Designing a Minibinder for FlgB

The surface this binder covers is mostly helical, with hydrophobic side chains lying among polar and charged ones and a short stretch of loop at one edge. It belongs to FlgB, a flagellar basal body rod protein from Acidimicrobiales. All structures and binding effects described here are computed predictions, not experimental measurements.

Target sequence: MRGTSVTSGIIGILQFAIDGVTAQQNAQANNIANLSTPGYTANEVSFQSSLQDALDSPGPGTARITNAPSVAPPATNGNNVQIADELVAAQKDTLQYETISESLNAQFRLVQGATGGSFQ

Starting binder, 69 residues: MDELIEEFREILIKKMKRVDDDEEEVEEAATKALEGIEESGPSEEQQALVLVQAAQAVADAYVERLQNQ

The predicted pose of the binder on its target:
Amino acid sequence: MRGTSVTSGIIGILQFAIDGVTAQQNAQANNIANLSTPGYTANEVSFQSSLQDALDSPGPGTARITNAPSVAPPATNGNNVQIADELVAAQKDTLQYETISESLNAQFRLVQGATGGSFQ
Amino acid sequence: MDELIEEFREILIKKMKRVDDDEEEVEEAATKALEGIEESGPSEEQQALVLVQAAQAVADAYVERLQNQ
């Protein structure tokens, strides 16, 4: 998808991370749906190194969610989906999504309290 | 920011308890995962990056524990 500026503070960074994990989950679903498709090359999505690079750079940085072809060795039919790796990644993404989402909700509660509003 | 850190600590402890019954070890691991926030300095953006990295570390630990059942 498109890049996102990381100068939006804590909420913007957490939202970008959620978008990144969601994109990873979509790629994993597509890879698993094609685990038997001849010639299929798995997609790998990443976002954390781009986020780190953007925050380490002086001045305004832009983090990007990147999609690249997997370099895993293909089977004889040309398909390189590694189903065990995809399932492991899906488990990690599920927990990471939950953790970041809960952290974003906590940040919203703190911001609303600071502005004098409160949501129960 | 201290309130956000405490909320995040509770979230990490909750997730780690899914795979580790030792409450003292879980609390110590959650505290260690968040030490980077205090050491990263005053930038809210860098602190948010540490939170994202801590979430990844918890996910890695969770999967590692499942694989070693």

The binder meets the target with its first and third helices. Helix 1 lies along the target stretch from L95 to L110. Helix 3 runs from target G9, I10 and I13, past Q48 and L55, to Q91 and K92. Each step makes one or more substitutions in the best design so far and is judged against it.

1. The binder bearing I11K is predicted to engage the target less tightly than the starting design does. In helix 1, binder I11 rests against target T99, E102 and S103; with lysine there, the binder cannot be placed with confidence. Although a lysine might seem a good partner for target E102, the site probably needs compact, nonpolar packing more than an added charge. Isoleucine stays.

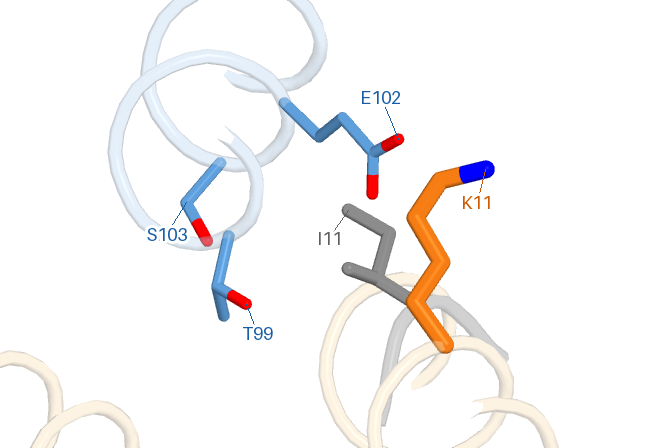
I11K beside target T99, E102 and S103, with the old side chain in gray, the new one in orange and target residues in blue. Each close-up shows one of several predicted models, with close polar atoms joined by dashes; a bond that most other predictions lack is treated as absent in the text.

2. Q67I, when placed in the starting design, leaves predicted binding about where it was. Near the end of helix 3, glutamine and isoleucine alike only graze target V88. Extra hydrophobicity presumably earns little where so little surface is buried, and the substitution is not kept.

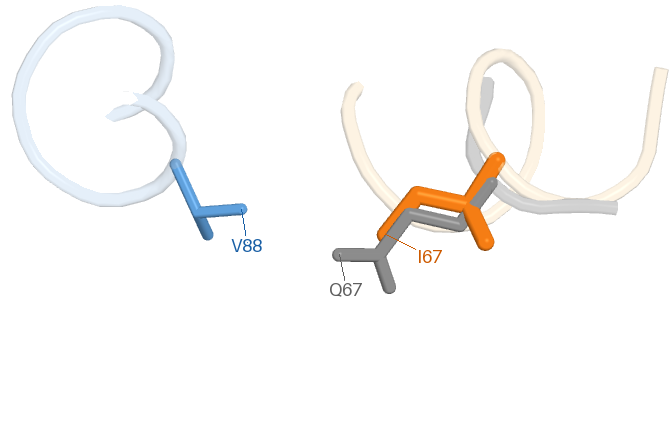
Q67I shown with target V88.

3. Carrying V52K, the binder is expected to attach far less firmly. Binder V52 sits in the middle of helix 3 against target A17 and Q48, and the lysine variant has no reliable bound arrangement. The likely cause is that a long, charged side chain must shed its water and crowd into a space suited to valine. Valine stays.

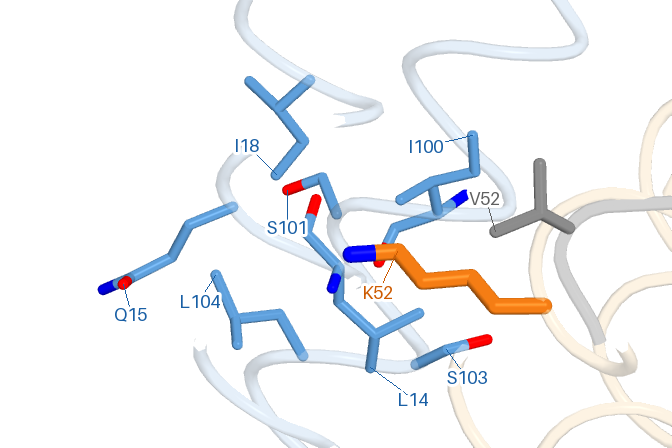
The V52K variant laid onto the earlier design's pose, with target residues including L14, I18, I100 and L104.

4. Under E3F+V63D, predicted affinity goes down. Binder E3 only brushes target L110, whereas binder V63 lies against target Q91 and K92; after the change, the binder's placement is uncertain. Aspartate gives up nonpolar contact and is a poor helix former, which makes it a suspect, but neither substitution is tested alone. Both are dropped.

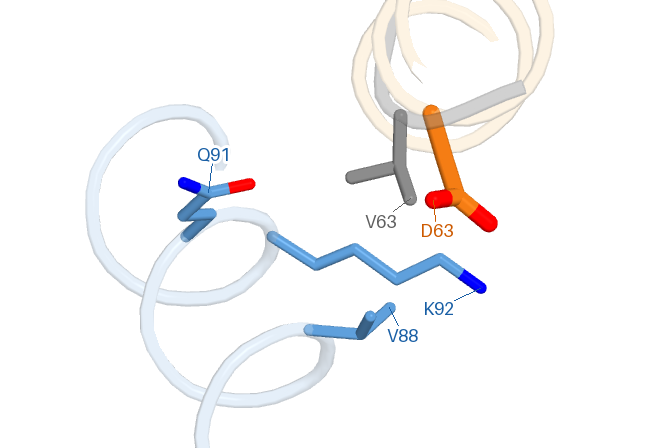
V63D shown with target V88, Q91 and K92.

5. The binder bearing L51F is modelled as engaging the target more tightly than the starting design does. Binder L51, in helix 3, has no lasting target contact, but phenylalanine reaches target T99 and S103. The larger ring plausibly fills space that leucine leaves empty. Elsewhere, hydrogen bonds form from binder E7 to target Q107 and from the binder V52 backbone to target Q96, while binder K15 gains contact with target T99 and loses its salt bridge to target E98. L51F is carried forward.

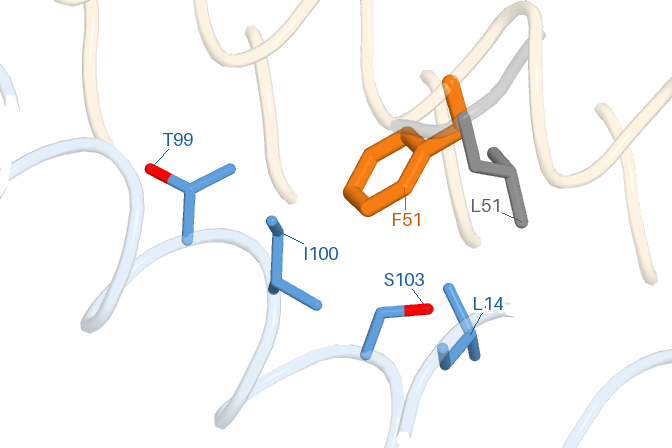
L51F among target L14, T99, I100 and S103.

6. K15A+Q67R, when placed in the best design so far, leaves computed binding essentially unchanged. Binder K15 lies against target E98 and T99 and forms a salt bridge with target E102, whereas alanine only skims target L95 and T99. Binder R67 finds no steady partner. The lost bridge may be worth little, as is common where water competes for the charges. The pair is not kept.

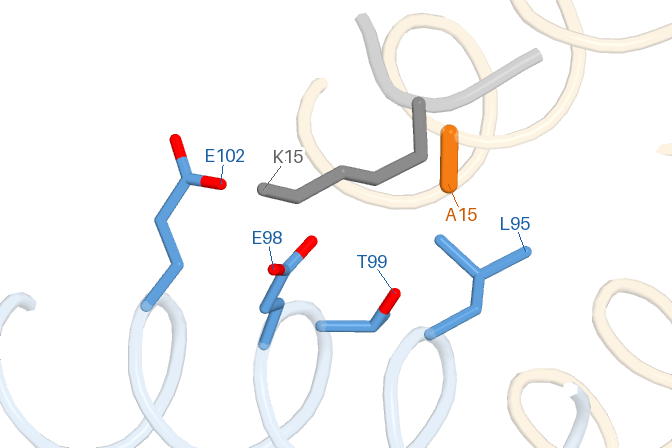
K15A shown with target L95, E98, T99 and E102.

7. Carrying M1S, the binder is predicted to attach more firmly. Neither methionine nor serine at the binder's N-terminus holds any contact with the target, so the contacts do not explain the gain. Serine often caps the start of a helix, but that role is only a conjecture here. M1S joins L51F.

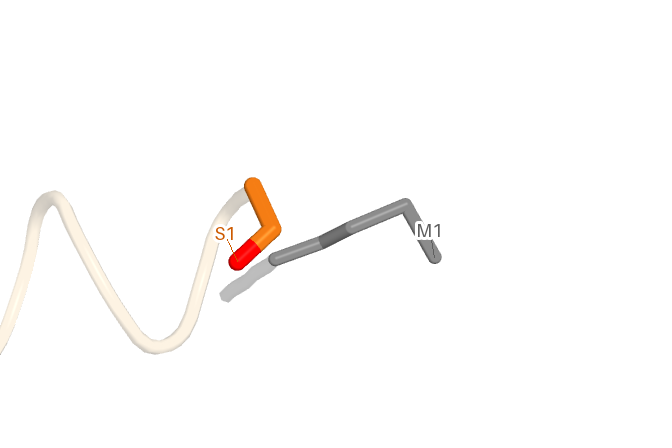
M1S, with no target residue close enough to be drawn.

8. Under Q53L, modelled affinity falls. Binder Q53, in helix 3, lightly touches target Q48 and Q52, and leucine adds only a glancing contact with target L55. Binder F51 gains target L14, but binder E7 loses its packing with target A106, as does binder V52 with target Q48. A polar side chain may better suit the neighboring target glutamines, to which a leucine side chain cannot hydrogen-bond. Glutamine stays.

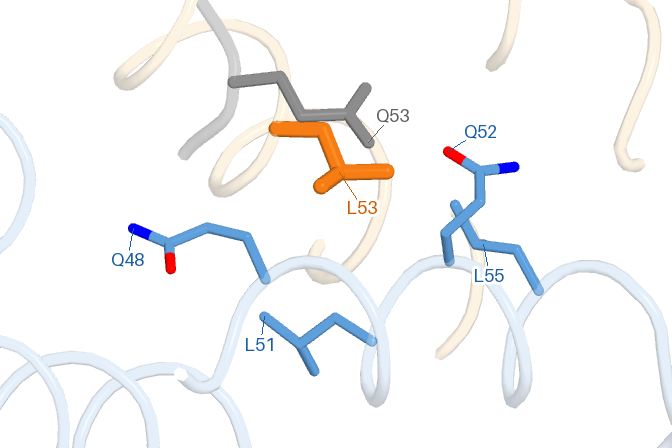
Q53L beside target Q48, L51, Q52 and L55.

9. The binder bearing E45Q is expected to engage the target about as tightly as the best design so far does. At the start of helix 3, binder E45 hydrogen-bonds to the backbone of target G9; glutamine bonds to that of target S8 instead. Both lie against target I13 and L55, suggesting that shape and hydrogen bonding matter more here than charge. The substitution is not kept.

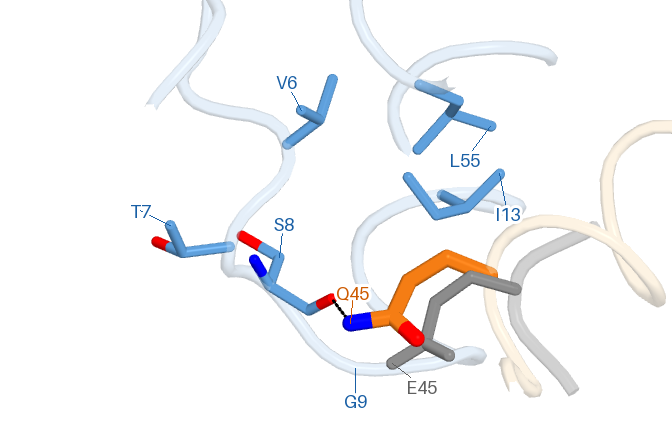
E45Q with target residues including S8, G9, I13 and L55.

10. A59R, when placed in the best design so far, shifts predicted binding sharply for the worse. Binder A59 nestles against target K92 and L95, and the arginine variant yields no trustworthy complex. Helix 3 probably approaches too closely here to admit a large side chain, and a positive charge beside target K92 could add repulsion. Alanine stays.

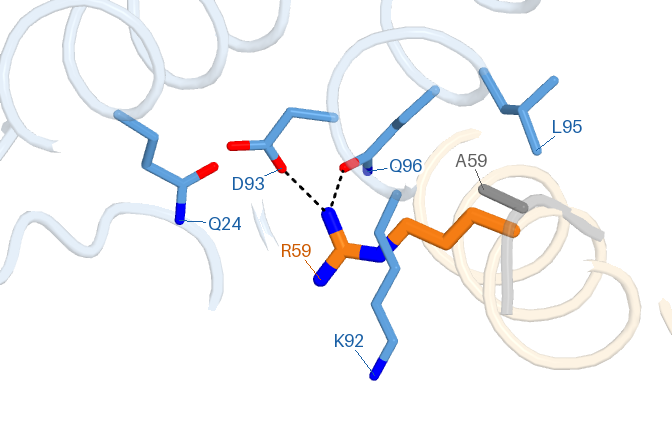
A59R among target Q24, K92, D93, L95 and Q96.

11. Carrying L49I+V63A, the binder is computed to attach with about equal firmness. At binder position 49, isoleucine keeps target L51 and L55 and trades target Q52 for I13. At position 63, alanine keeps target K92 but loses Q91. Nearby, binder Q53 gains a hydrogen bond to target Q52, while binder V52 loses its backbone bond to target Q96. These changes may be minor or may cancel, and the pair is not kept.

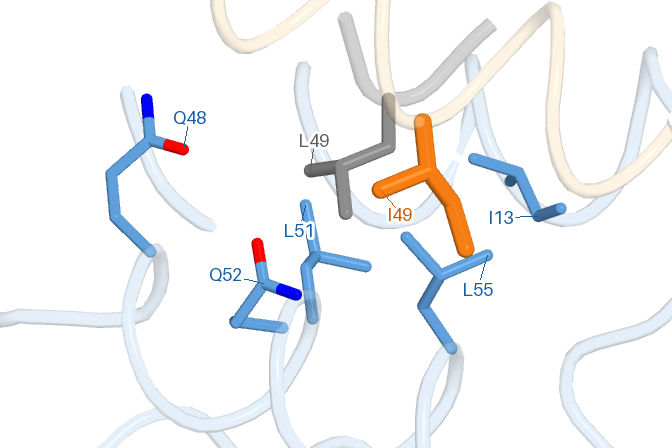
L49I shown with target I13, Q48, L51, Q52 and L55.

12. Under A48G+Q56N, predicted affinity goes up. Binder A48 rests on target I13, whereas glycine only skims target I10, I13 and L14. At binder position 56, asparagine keeps the hydrogen bond to target Q48, adds one to target K92, and leans on target Q48 instead of Q96. In helix 1, binder L4 gains target Q107 and L110, and binder F8 gains target I10, though binder E7 loses its bond to target Q107. The smaller residues may let the helices settle differently, but neither can be credited alone. Both are carried forward with M1S and L51F.

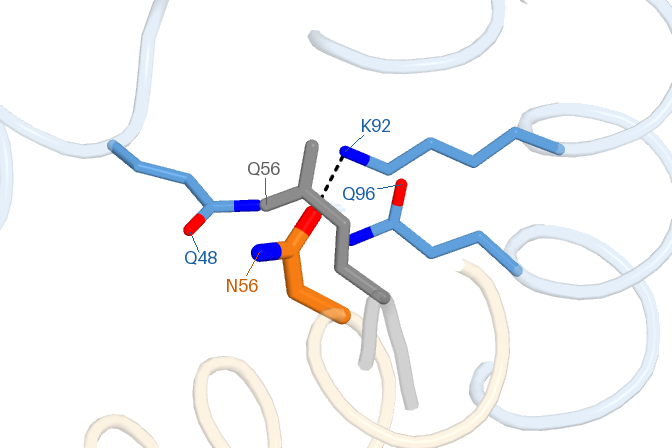
Q56N beside target Q48, K92 and Q96.

13. The binder bearing D2N+L49I is predicted to engage the target about as tightly as the best design so far does. Binder position 2 stays clear of the target with either residue. Binder I49 again exchanges target Q52 for I13, while binder Q46 picks up target L55 and binder E45 loses its hydrogen bond to target G9. Contacts seem to be redistributed without net benefit, and the pair is set aside.

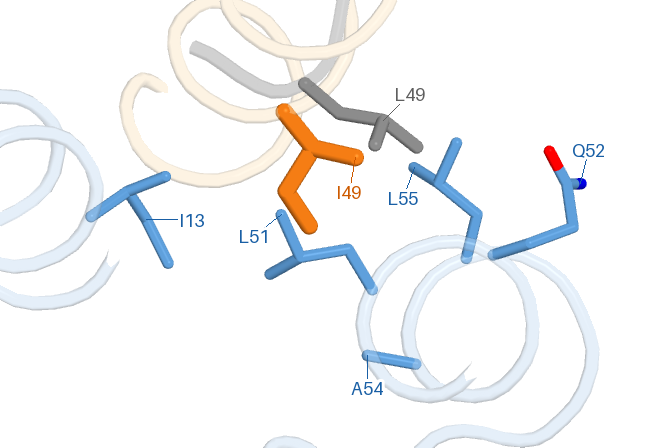
L49I among target I13, L51, Q52, A54 and L55.

14. K15A, when placed alone in the best design so far, leaves modelled binding about where it was. Binder K15 now forms salt bridges with target E98 and E102, and alanine gives these up, retaining only faint contact with target L95 and T99. As step 6 suggests, conspicuous charge pairs need not contribute much. With no gain from the change, lysine stays.

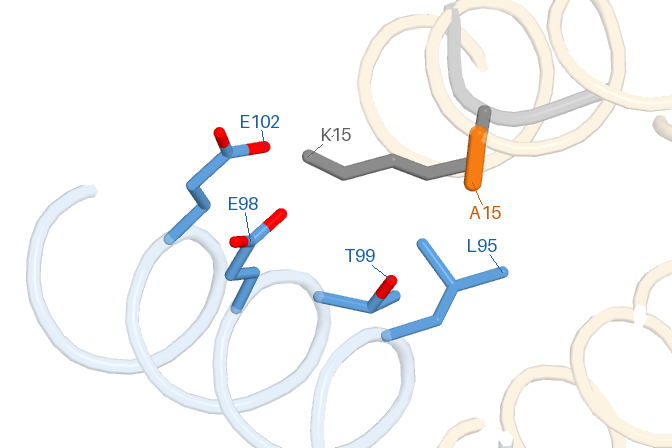
K15A beside target L95, E98, T99 and E102.

15. Carrying L66Y, the binder is expected to attach less firmly. Near the end of helix 3, binder L66 just reaches target Q91, and tyrosine makes no persistent contact. Binder Q67 gains target V88, and binder E45 shifts from target S8 to T7. These small differences do not clearly account for the loss. Leucine stays.

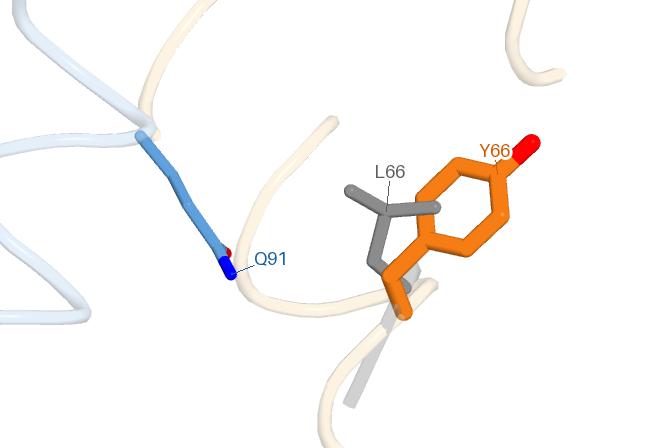
L66Y shown with target Q91.

16. Under L49I+Q53N, computed affinity holds steady. Binder I49 loses target Q52 but adds target I13 and A54. Binder N53 keeps glutamine's hydrogen bond to target Q52 and adds one to target Q48. Meanwhile, binder E45 loses its hold on target S8 and L55 and its bond to the target G9 backbone, which may offset the gains. Neither substitution is kept.

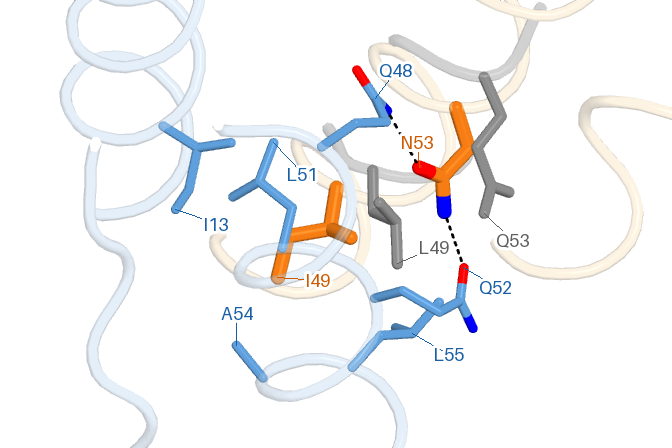
L49I+Q53N with target I13, Q48, L51, Q52, A54 and L55.

17. The binder bearing L4D+Q53N is predicted to engage the target less tightly than the best design so far does. Binder L4 fits against target I10, Q107 and L110, of which aspartate retains only L110, and binder F8 also loses target I10. Binder N53 bonds as it does in step 16. A charge on this largely hydrophobic patch is the likelier cause, although this step cannot separate the two substitutions. Both are dropped.

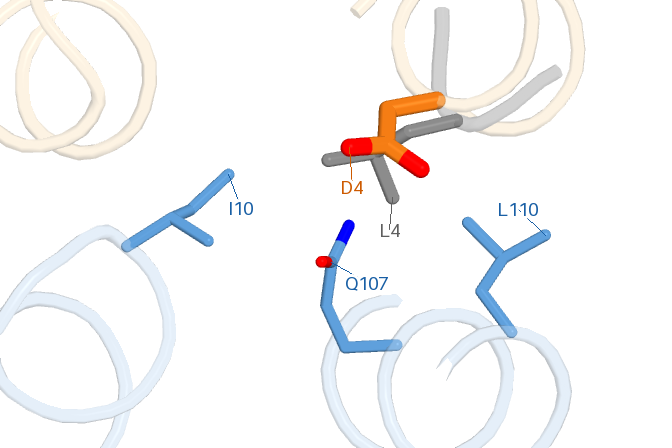
L4D beside target I10, Q107 and L110.

18. Q53N, when placed alone in the best design so far, leaves predicted binding much as it was. The hydrogen bond from binder position 53 moves from target Q52 to Q48, while binder N56 loses its own bond to target Q48. Either amide seems acceptable here, which strengthens the inference that L4D causes the loss in step 17. Q53N is not kept.

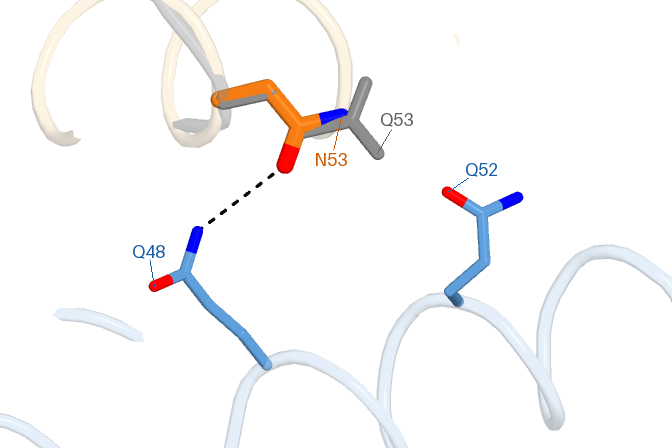
Q53N shown with target Q48 and Q52.

The best design overall is the one from step 12, carrying M1S+A48G+L51F+Q56N. It is predicted to bind far better than the starting design, and its modelled interface is moderately confident.

Final binder sequence: SDELIEEFREILIKKMKRVDDDEEEVEEAATKALEGIEESGPSEEQQGLVFVQAANAVADAYVERLQNQ

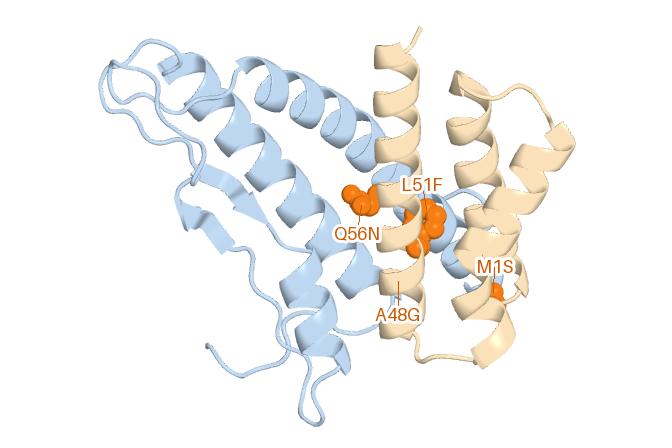
The final complex, with the target in pale blue, the binder in pale orange and the side chains that differ from the start as orange spheres.

Against this target, the predictions favor a closely fitted nonpolar center with side chains of well-matched size. On the binder, that means an aromatic ring at position 51 and isoleucine at 11 against target T99 and S103, a compact valine at 52 against target A17 and Q48, and a small alanine at 59 against target K92 and L95. Leucine at 4 covers target I10 and L110. Beside the target's glutamines, amides suit binder positions 53 and 56, with N56 favored in combination with G48. Serine at position 1 also helps, for reasons the contacts do not reveal.

The predictions are largely indifferent to the charges of binder K15 and E45 and to the substitutions tried at 67, and they accept isoleucine at 49 in every pairing tried. Above all, they argue against long, charged side chains at binder positions 52 and 59. They also disfavor lysine at 11, leucine at 53, tyrosine at 66, the pair E3F+V63D and, by inference, aspartate at 4.